# Side-chain requirements for a minibinder against a START domain protein

A tryptophan set between two prolines marks one loop of the binding site on the START domain-containing protein of Lacihabitans lacunae. A largely hydrophobic helix, short stretches of strand and neighbouring loops complete the site. All structures and effects on binding described here are computed by a model, and none is measured.

Target sequence: MNIKSLKTLFVFALILVGFNVSAQSSEWKFVKESNGVKVYYKTVEGSDIKEVKITTSFNASMNAIISVLTDVENYPKWVYGAVKSKEVSRQSAHDLNYYNKIDFPWPLSDRDIVIHTHITQDPKTKVVHSVSNANSSLVPLEKGYVRMTKFNSKWTFTPNGNNIKGEYEFSSNPGGNIPSWMVNMALDEGPVKTIQNLKKLIYSSESSNKSELVSLE

Starting minibinder, 66 residues: MTLLEFFQKYGGDEPPDEEFLKKFKEFMKKYGKKPPPDIDKMSEDELLDYYKRVAFAMFLLIILRQ

Modelled complex:
Amino acid sequence: MNIKSLKTLFVFALILVGFNVSAQSSEWKFVKESNGVKVYYKTVEGSDIKEVKITTSFNASMNAIISVLTDVENYPKWVYGAVKSKEVSRQSAHDLNYYNKIDFPWPLSDRDIVIHTHITQDPKTKVVHSVSNANSSLVPLEKGYVRMTKFNSKWTFTPNGNNIKGEYEFSSNPGGNIPSWMVNMALDEGPVKTIQNLKKLIYSSESSNKSELVSLE
Amino acid sequence: MTLLEFFQKYGGDEPPDEEFLKKFKEFMKKYGKKPPPDIDKMSEDELLDYYKRVAFAMFLLIILRQ
Repeated sequence: MNIKSLKTLFVFALILVGFNVSAQSSEWKFVKESNGVKVYYKTVEGSDIKEVKITTSFNASMNAIISVLTDVENYPKWVYGAVKSKEVSRQSAHDLNYYNKIDFPWPLSDRDIVIHTHITQDPKTKVVHSVSNANSSLVPLEKGYVRMTKFNSKWTFTPNGNNIKGEYEFSSNPGGNIPSWMVNMALDEGPVKTIQNLKKLIYSSESSNKSELVSLE
Repeated sequence: MTLLEFFQKYGGDEPPDEEFLKKFKEFMKKYGKKPPPDIDKMSEDELLDYYKRVAFAMFLLIILRQ
């Protein structure tokens, strides 16, 4: 251990500064806010993939939120575009597969999708993660539907005093120039409105749950 | 002209106005083999709703690479 002079120590400091010139990570950029729902984008360097994050605050118990999210057969009441949603299989209260039919307007063909969802909670922080992925082979193809095979999303629910912070993330590949009004309308009519309707449904049902935070395992 | 090319050419930063919806209606009548049978009977509100549904479905397919 031989630091012999102040000049030697100064040379080490310059070397450490050199390490800070490596590849940089992208940051979340704010896109819009509508009625308490915020949207962010992050570009992945070296890729045309964009990460999307949508944030909101729920004045509700964790149990009330998760109960609505796992009641998959009720999705047509609040999930934009969903016309049928059916539980296919369930490994536990917090691990399930479900099937959605999505009506598309002419000239686009109707779609269906099979989704696996797995929910966990950190035992120390009480943060809840709900991870969803396409699980396309679980349900046979149905005539008249185009099976969607690519879908990944994640909810993160963080206790924050009397509220729950919700963060919904998914990957997107826009592929080209999409008119900004079309992007904004699609976010408003799709995920933003879906999350706003989710909040309304949670609040209408919360009185029966007595608003208690519950540890999930 | 594809549906995406139509939106890229005639879409913009503002909500669709009456002139845009007329262009959209005329494009859809010529697009594909079987336009919606009642597109000529749609009110302006119905046509806007139809446009929103088409635009959302296209957006979903693009971002999910479907």

That tryptophan is the target's Trp106, initially covered by the binder's second helix and the loop after it. The binder's first helix and first loop meet a second target tryptophan, Trp181, while its third helix crosses the site and ends in a short tail. Each round mutates the best binder so far, called the reference. Residues numbered above 66 always belong to the target.

## The third helix and its flanking loops

Round 1 combines Pro15Ala, Pro36Glu, Arg53Leu and Phe56Leu, which are predicted to hurt binding badly. In the reference, the two loop prolines rest on Trp181 and Trp106 respectively, while in the third helix Arg53 meets Pro105 and Phe56 meets Tyr80, Ala186 and Gly190. The variant has no reliable pose. Losing several rings that cover hydrophobic surface is a plausible cause.

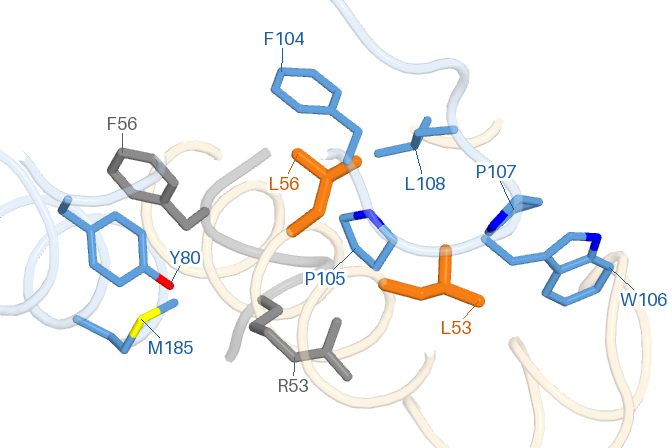
Phe56Leu and Arg53Leu, laid onto the earlier pose near target Tyr80, Pro105 and Trp106, with old side chains gray, new ones orange and target residues blue. These views use one predicted model apiece and draw its polar contacts as dashes; only those that persist from model to model count as bonds in the text.

In round 2, the Leu61Asp and Ile62Ala mutant is expected to bind far less avidly than the reference. Near the end of the third helix, Leu61 lies against Phe104 and Arg111, and Ile62 against Pro174 and Ile178. The mutant cannot be placed with confidence, perhaps because adjacent positions give up hydrophobic bulk together.

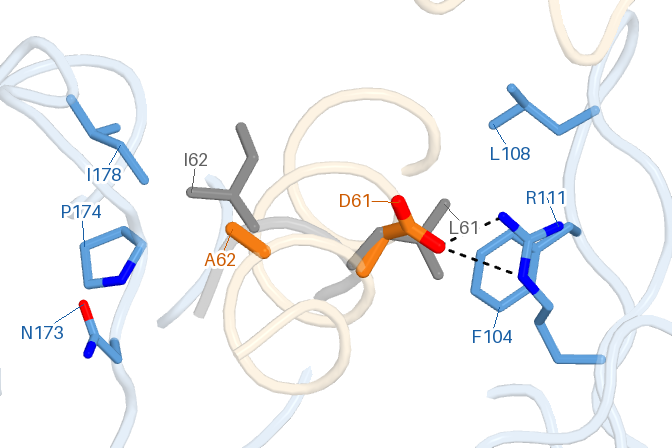
Leu61Asp and Ile62Ala beside target Phe104, Arg111, Pro174 and Ile178.

Against the reference, round 3's Gly12Phe and Gln66Tyr bind much worse in the model. Gly12, in the first loop, shares a backbone hydrogen bond with Trp181, and terminal Gln66 touches Met148 and bonds to the backbone of Thr149 and Lys150. Aromatic rings may suit these polar contacts poorly, but no dependable pose emerges to confirm it.

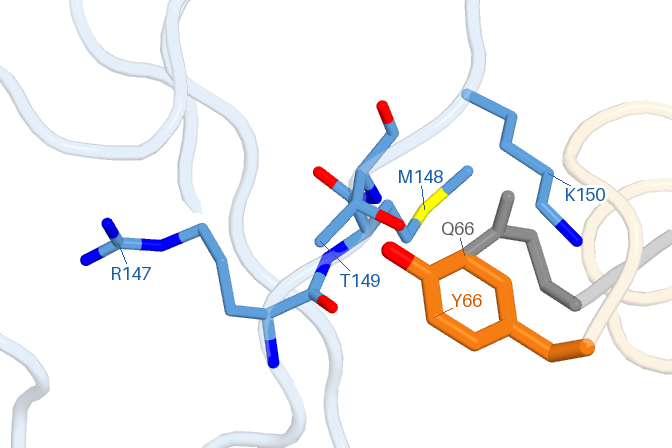
Gln66Tyr, laid onto the earlier pose near target Met148, Thr149 and Lys150.

The Arg53Thr and Arg65Tyr variant of round 4 is predicted to lose much of its affinity. Arg53 lends its long chain to Pro105, and Arg65, in the tail, lies against Asn173. Removing the like charge between Arg65 and Lys150 might seem helpful, yet the position of the binder becomes uncertain.

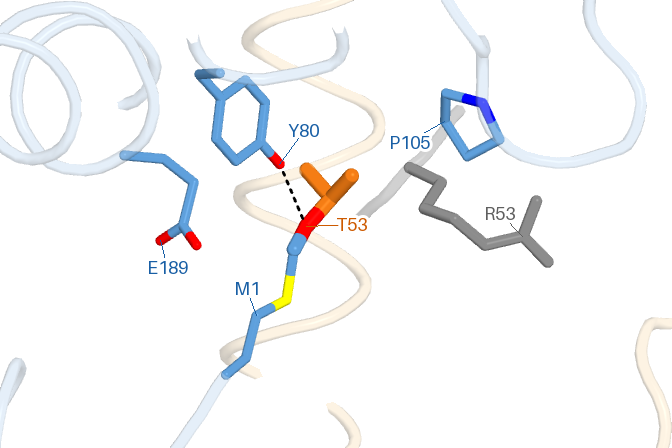
Arg53Thr with target Tyr80, Pro105 and Glu189.

## Aromatic contacts across the site

Round 5 introduces Met28Leu, Phe56Tyr and Leu64Phe, for a predicted gain in affinity. Leu28, in the second helix, keeps Trp106 but lets go of Pro107. Tyr56 retains the partners of Phe56, and Phe64 still meets Phe151, now as one aromatic against another. Broader ring packing may help, though such similar contacts do not identify the cause. This variant becomes the reference.

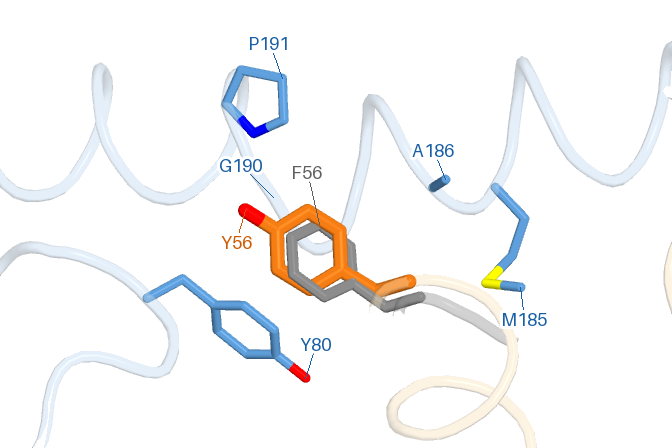
Phe56Tyr among target Tyr80, Ala186 and Gly190.

In round 6, Tyr50Phe, Ala55Ser, Leu60Ile and Gln66Arg appear to hurt predicted binding. Without its hydroxyl, binder residue 50 loses the hydrogen bond to the Trp106 backbone and shifts from Pro105 to Trp106. Further along the third helix, Ser55 only grazes the target, as alanine did, and Ile60 adds Met148 to its contact with Phe104. Arg66 gives up the glutamine's hydrogen bonds and its hold on Met148. The lost bonds probably outweigh the new packing.

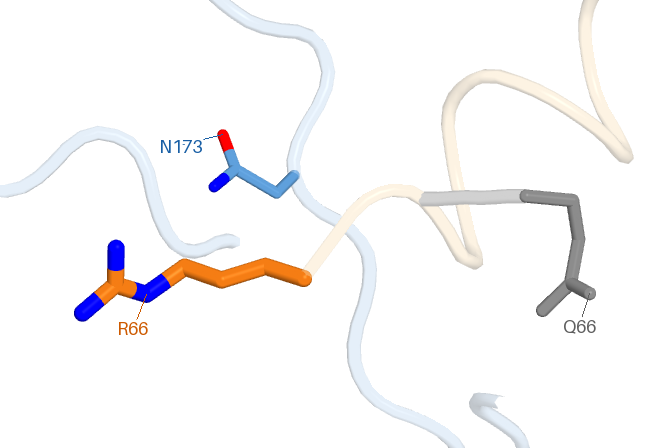
Gln66Arg near target Asn173, with the old binder laid onto the new pose.

Round 7 pairs Tyr56Asp with Leu61Asp, and predicted binding falls. Asp61 stays against Phe104 and forms a salt bridge with Arg111, so an acid can be accommodated here. Asp56 hydrogen-bonds to Tyr80 but abandons Ala186 and Gly190 and sits near the like-charged Glu189. Repulsion and reduced hydrophobic cover may cost more than the new polar contacts return.

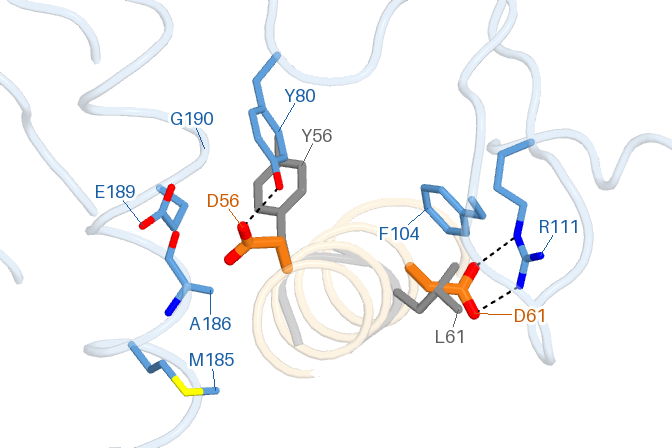
Tyr56Asp and Leu61Asp with target Tyr80, Glu189, Phe104 and Arg111.

## The rim of the interface

The round 8 mutant, with Phe7Tyr, Pro35Leu, Arg53Lys and Arg65Met, is expected to bind far less avidly. In the reference, Phe7 of the first helix lies on Trp181 and Met182, Pro35 on Trp106 and Arg53 on Pro105, while Arg65 bonds to the Asn173 backbone. Methionine's side chain cannot donate such a bond, but without a trustworthy pose the cause stays open.

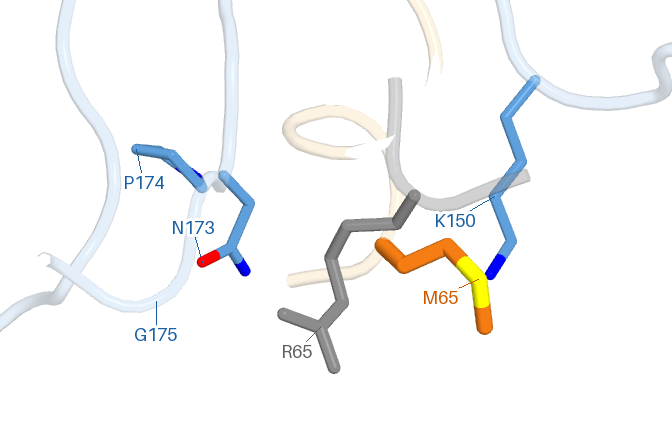
Arg65Met, laid onto the earlier pose near target Lys150, Asn173 and Pro174.

Compared with the reference, Leu28Phe, Pro36Ala, Tyr51Arg and Phe64Ile in round 9 bind much worse in the model. They alter two partners of Trp106, put a charge where the binder's Tyr51 covers Trp181 and Met185, and remove the ring facing Phe151. No convincing pose results, conceivably because several hydrophobic patches are disturbed at once.

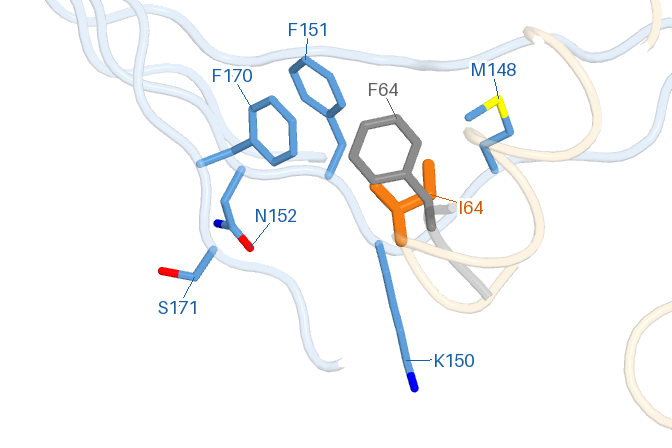
Phe64Ile beside target Met148, Phe151 and Phe170.

Round 10's Gln8His and Gln66His variant is predicted to lose affinity. His66 preserves the glutamine's contacts and adds packing against Lys150. His8, in the first helix, loses the hydrogen bond to the Asn177 backbone and finds no lasting replacement, making it the likelier source of the loss.

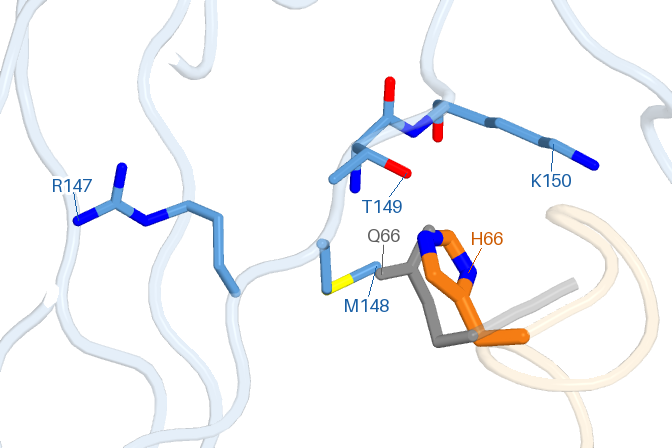
Gln66His with target Met148, Thr149 and Lys150.

## The target's helix and adjoining strands

Round 11 tests Ala55Val and Ile63Met, and predicted affinity rises. Where Ala55 scarcely reaches the target helix, Val55 nestles against Trp181, Met182 and Met185. Met63 keeps Phe170 and Ser172, extends to the target's Lys50, Ser171 and Ile178, and makes a backbone hydrogen bond to Ser172. Both appear to fill vacant space, and the binder's Phe59 also gains Phe170 and Ile178. The pair joins the reference.

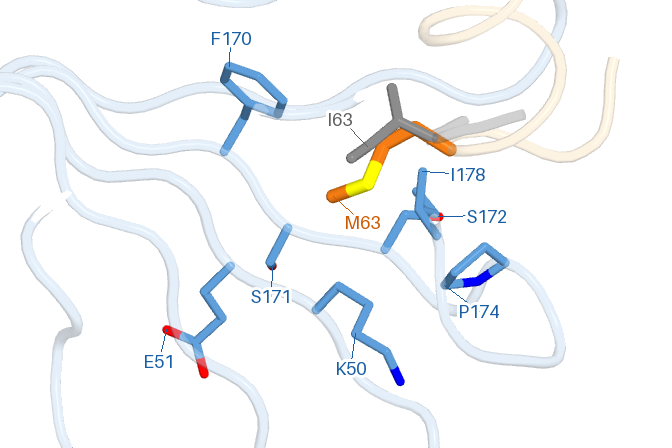
Ile63Met against target Lys50, Phe170, Ser172 and Ile178.

In round 12, Pro35Asp, Val55Ala and Arg65Lys seem to weaken modelled binding. Asp35 hardly reaches Trp106, and restoring alanine at 55 undoes the packing against the target helix. Lys65 keeps Pro174 and the bond to the Asn173 backbone but loses arginine's further bond to that residue. Each mutation gives something up, and any could contribute.

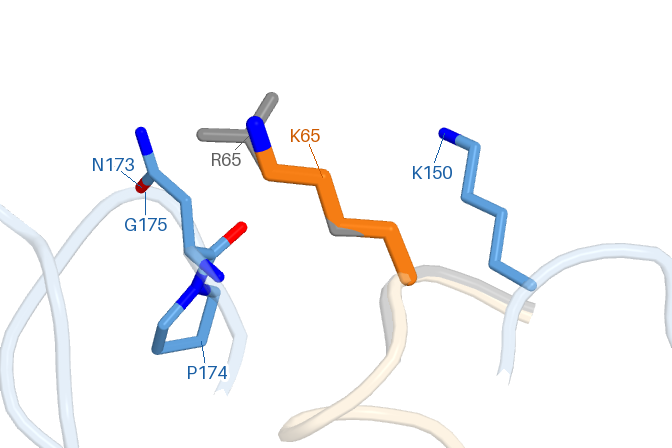
Arg65Lys near target Asn173 and Pro174.

## The two tryptophans and the binder's tail

Round 13 brings Gly12Ser, Tyr31Leu, Gly32Pro and Pro36Arg, all in loops, and is predicted to improve binding. Leu31 keeps Trp106 and Pro107, and Arg36 keeps Trp106. Ser12 only brushes Trp181, as glycine did, and Pro32 makes no steady contact. These contacts explain little, but nearby the binder's Lys33 replaces Pro35 on Trp106 and Asp13 settles against Trp181. Replacing glycines may stiffen the loops in a useful shape. All four mutations are carried forward.

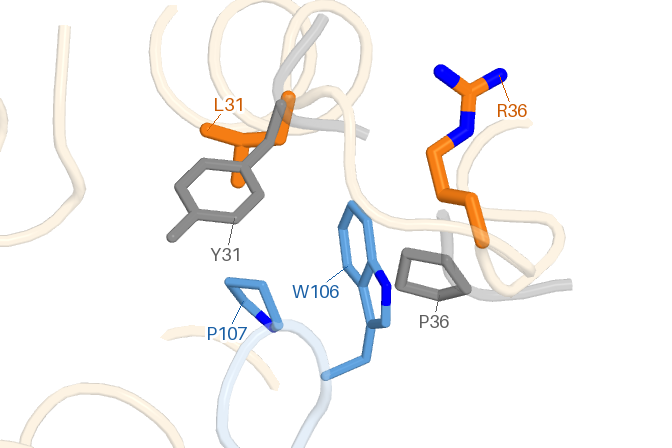
Tyr31Leu and Pro36Arg beside target Trp106 and Pro107.

The round 14 mutant, carrying Asp13Leu, Leu28Tyr, Arg36Met and Leu61Val, is expected to bind far less avidly than the reference. Met36 still meets Trp106, but Tyr28 loses it and Leu13 leaves Trp181. Val61 appears too short for the patch that leucine covers at Phe104, Leu108 and Arg111. The loss is probably shared among these sites.

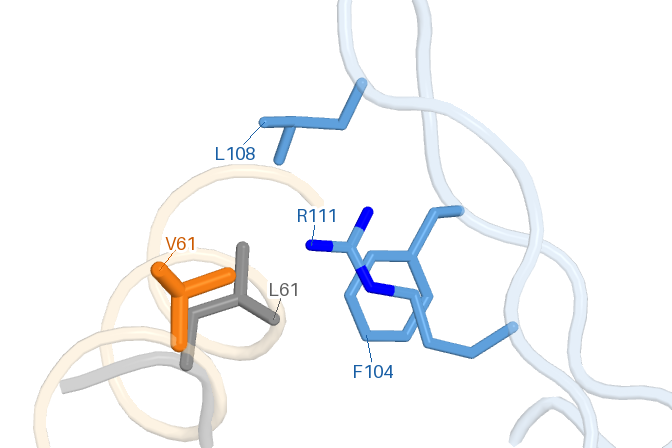
Leu61Val facing target Phe104, Leu108 and Arg111.

Relative to the reference, Leu28Ile, Arg36Ser, Ile39Tyr and Arg53Gln in round 15 bind much worse in the model. Ser36 and Tyr39 keep the loop on Trp106, and Gln53 keeps Pro105, but Ile28 makes only glancing contact with Trp106. The binder's Lys33 also loses Trp106 and Pro107, including its hydrogen bond to the Pro107 backbone, which suggests a fit sensitive to side-chain shape.

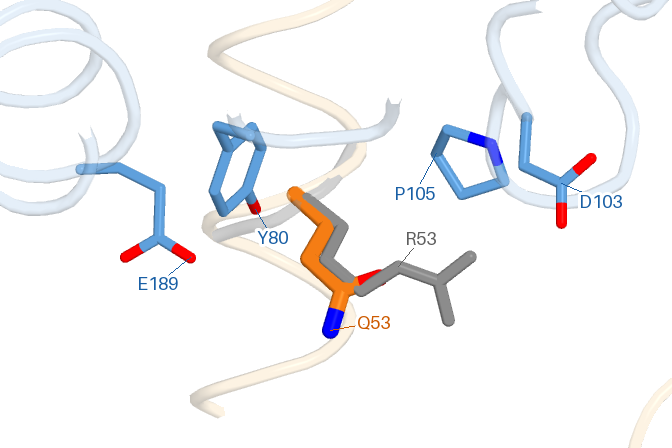
Arg53Gln with target Asp103, Pro105 and Glu189.

The Ile62Ala and Arg65Gly variant of round 16 is predicted to lose affinity. Ala62 still reaches Ile178 but no longer Met182, and Gly65 surrenders both the bonding to Asn173 and the packing on Pro174. The end of the third helix and the tail thus appear less well anchored.

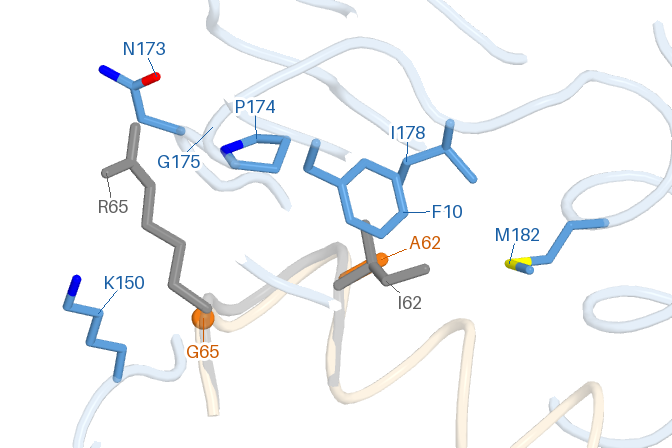
Ile62Ala and Arg65Gly near target Asn173, Pro174, Ile178 and Met182.

Round 17 combines Asp13Leu with Tyr51Lys, for a large predicted loss. Leu13 again fails to hold Trp181, despite being more hydrophobic than aspartate. The binder's Lys51 keeps the tyrosine's contact with Met185, but Phe7, Pro16 and Lys33 each lose packing, hinting at a wider shift of the binder.

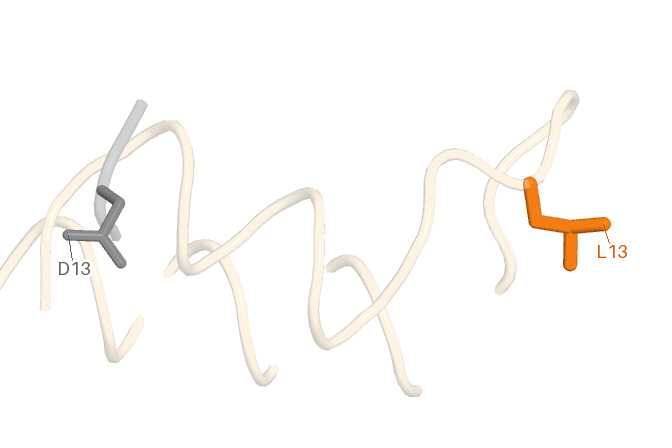
Asp13Leu, with the old binder laid onto the new pose and no target residue close enough to be drawn.

In round 18, Ser12Phe and Arg65Ala appear to hurt predicted binding severely. Phe12 gains Met182 and a backbone hydrogen bond to Trp181, while Ala65 loses Asn173 and Pro174. The binder's Asp13 and Lys33 also slip off their tryptophans, so a local gain seems outweighed by losses elsewhere.

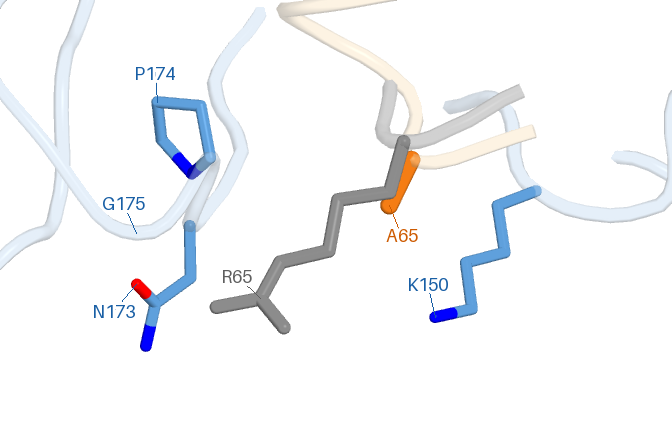
Arg65Ala near target Asn173 and Pro174.

## What the target wants from a binder

The best design is that of round 13, which also carries the mutations of rounds 5 and 11. Its interface is modelled confidently, and it is predicted to bind far better than the starting design.

Final minibinder: MTLLEFFQKYGSDEPPDEEFLKKFKEFLKKLPKKPRPDIDKMSEDELLDYYKRVVYAMFLLIMFRQ

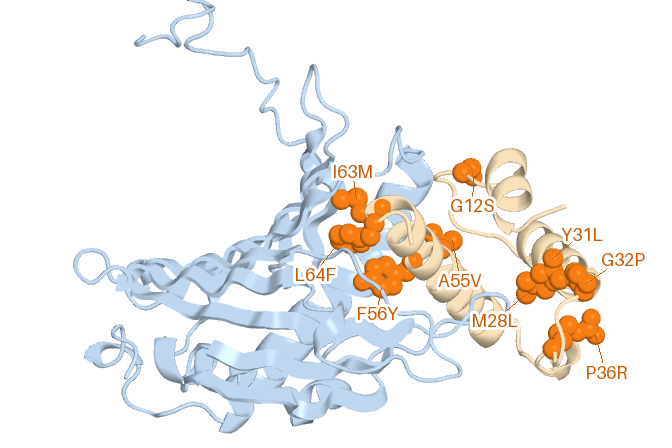
The whole final complex, with the target pale blue, the binder pale orange and side chains that differ from the start as orange spheres.

Because mutations always come in groups, preferences at single positions remain inferences. The predictions favor a largely hydrophobic third helix, with valine at 55 against Trp181, Met182 and Met185, aromatics at 56, 59 and 64, leucine at 61, isoleucine at 62, and a flexible methionine at 63 reaching the target's strands.

Around Trp106, they favor leucines at binder positions 28 and 31, with Lys33 and Tyr50 hydrogen-bonding to the backbone of the target loop. Position 36 keeps its contact with quite different side chains. In the tail, Arg65 and Gln66 supply hydrogen bonds to Asn173 and Thr149, and every variant that replaces Arg65 or Arg53 is predicted to bind worse.

The predictions argue against an acid at 56 near Glu189, shortened side chains at 61 and 62, and positive charge at 51. They also disfavor aromatics at 12 or 28 and leucine at 13, so added hydrophobic bulk appears useful only where the target has room for it.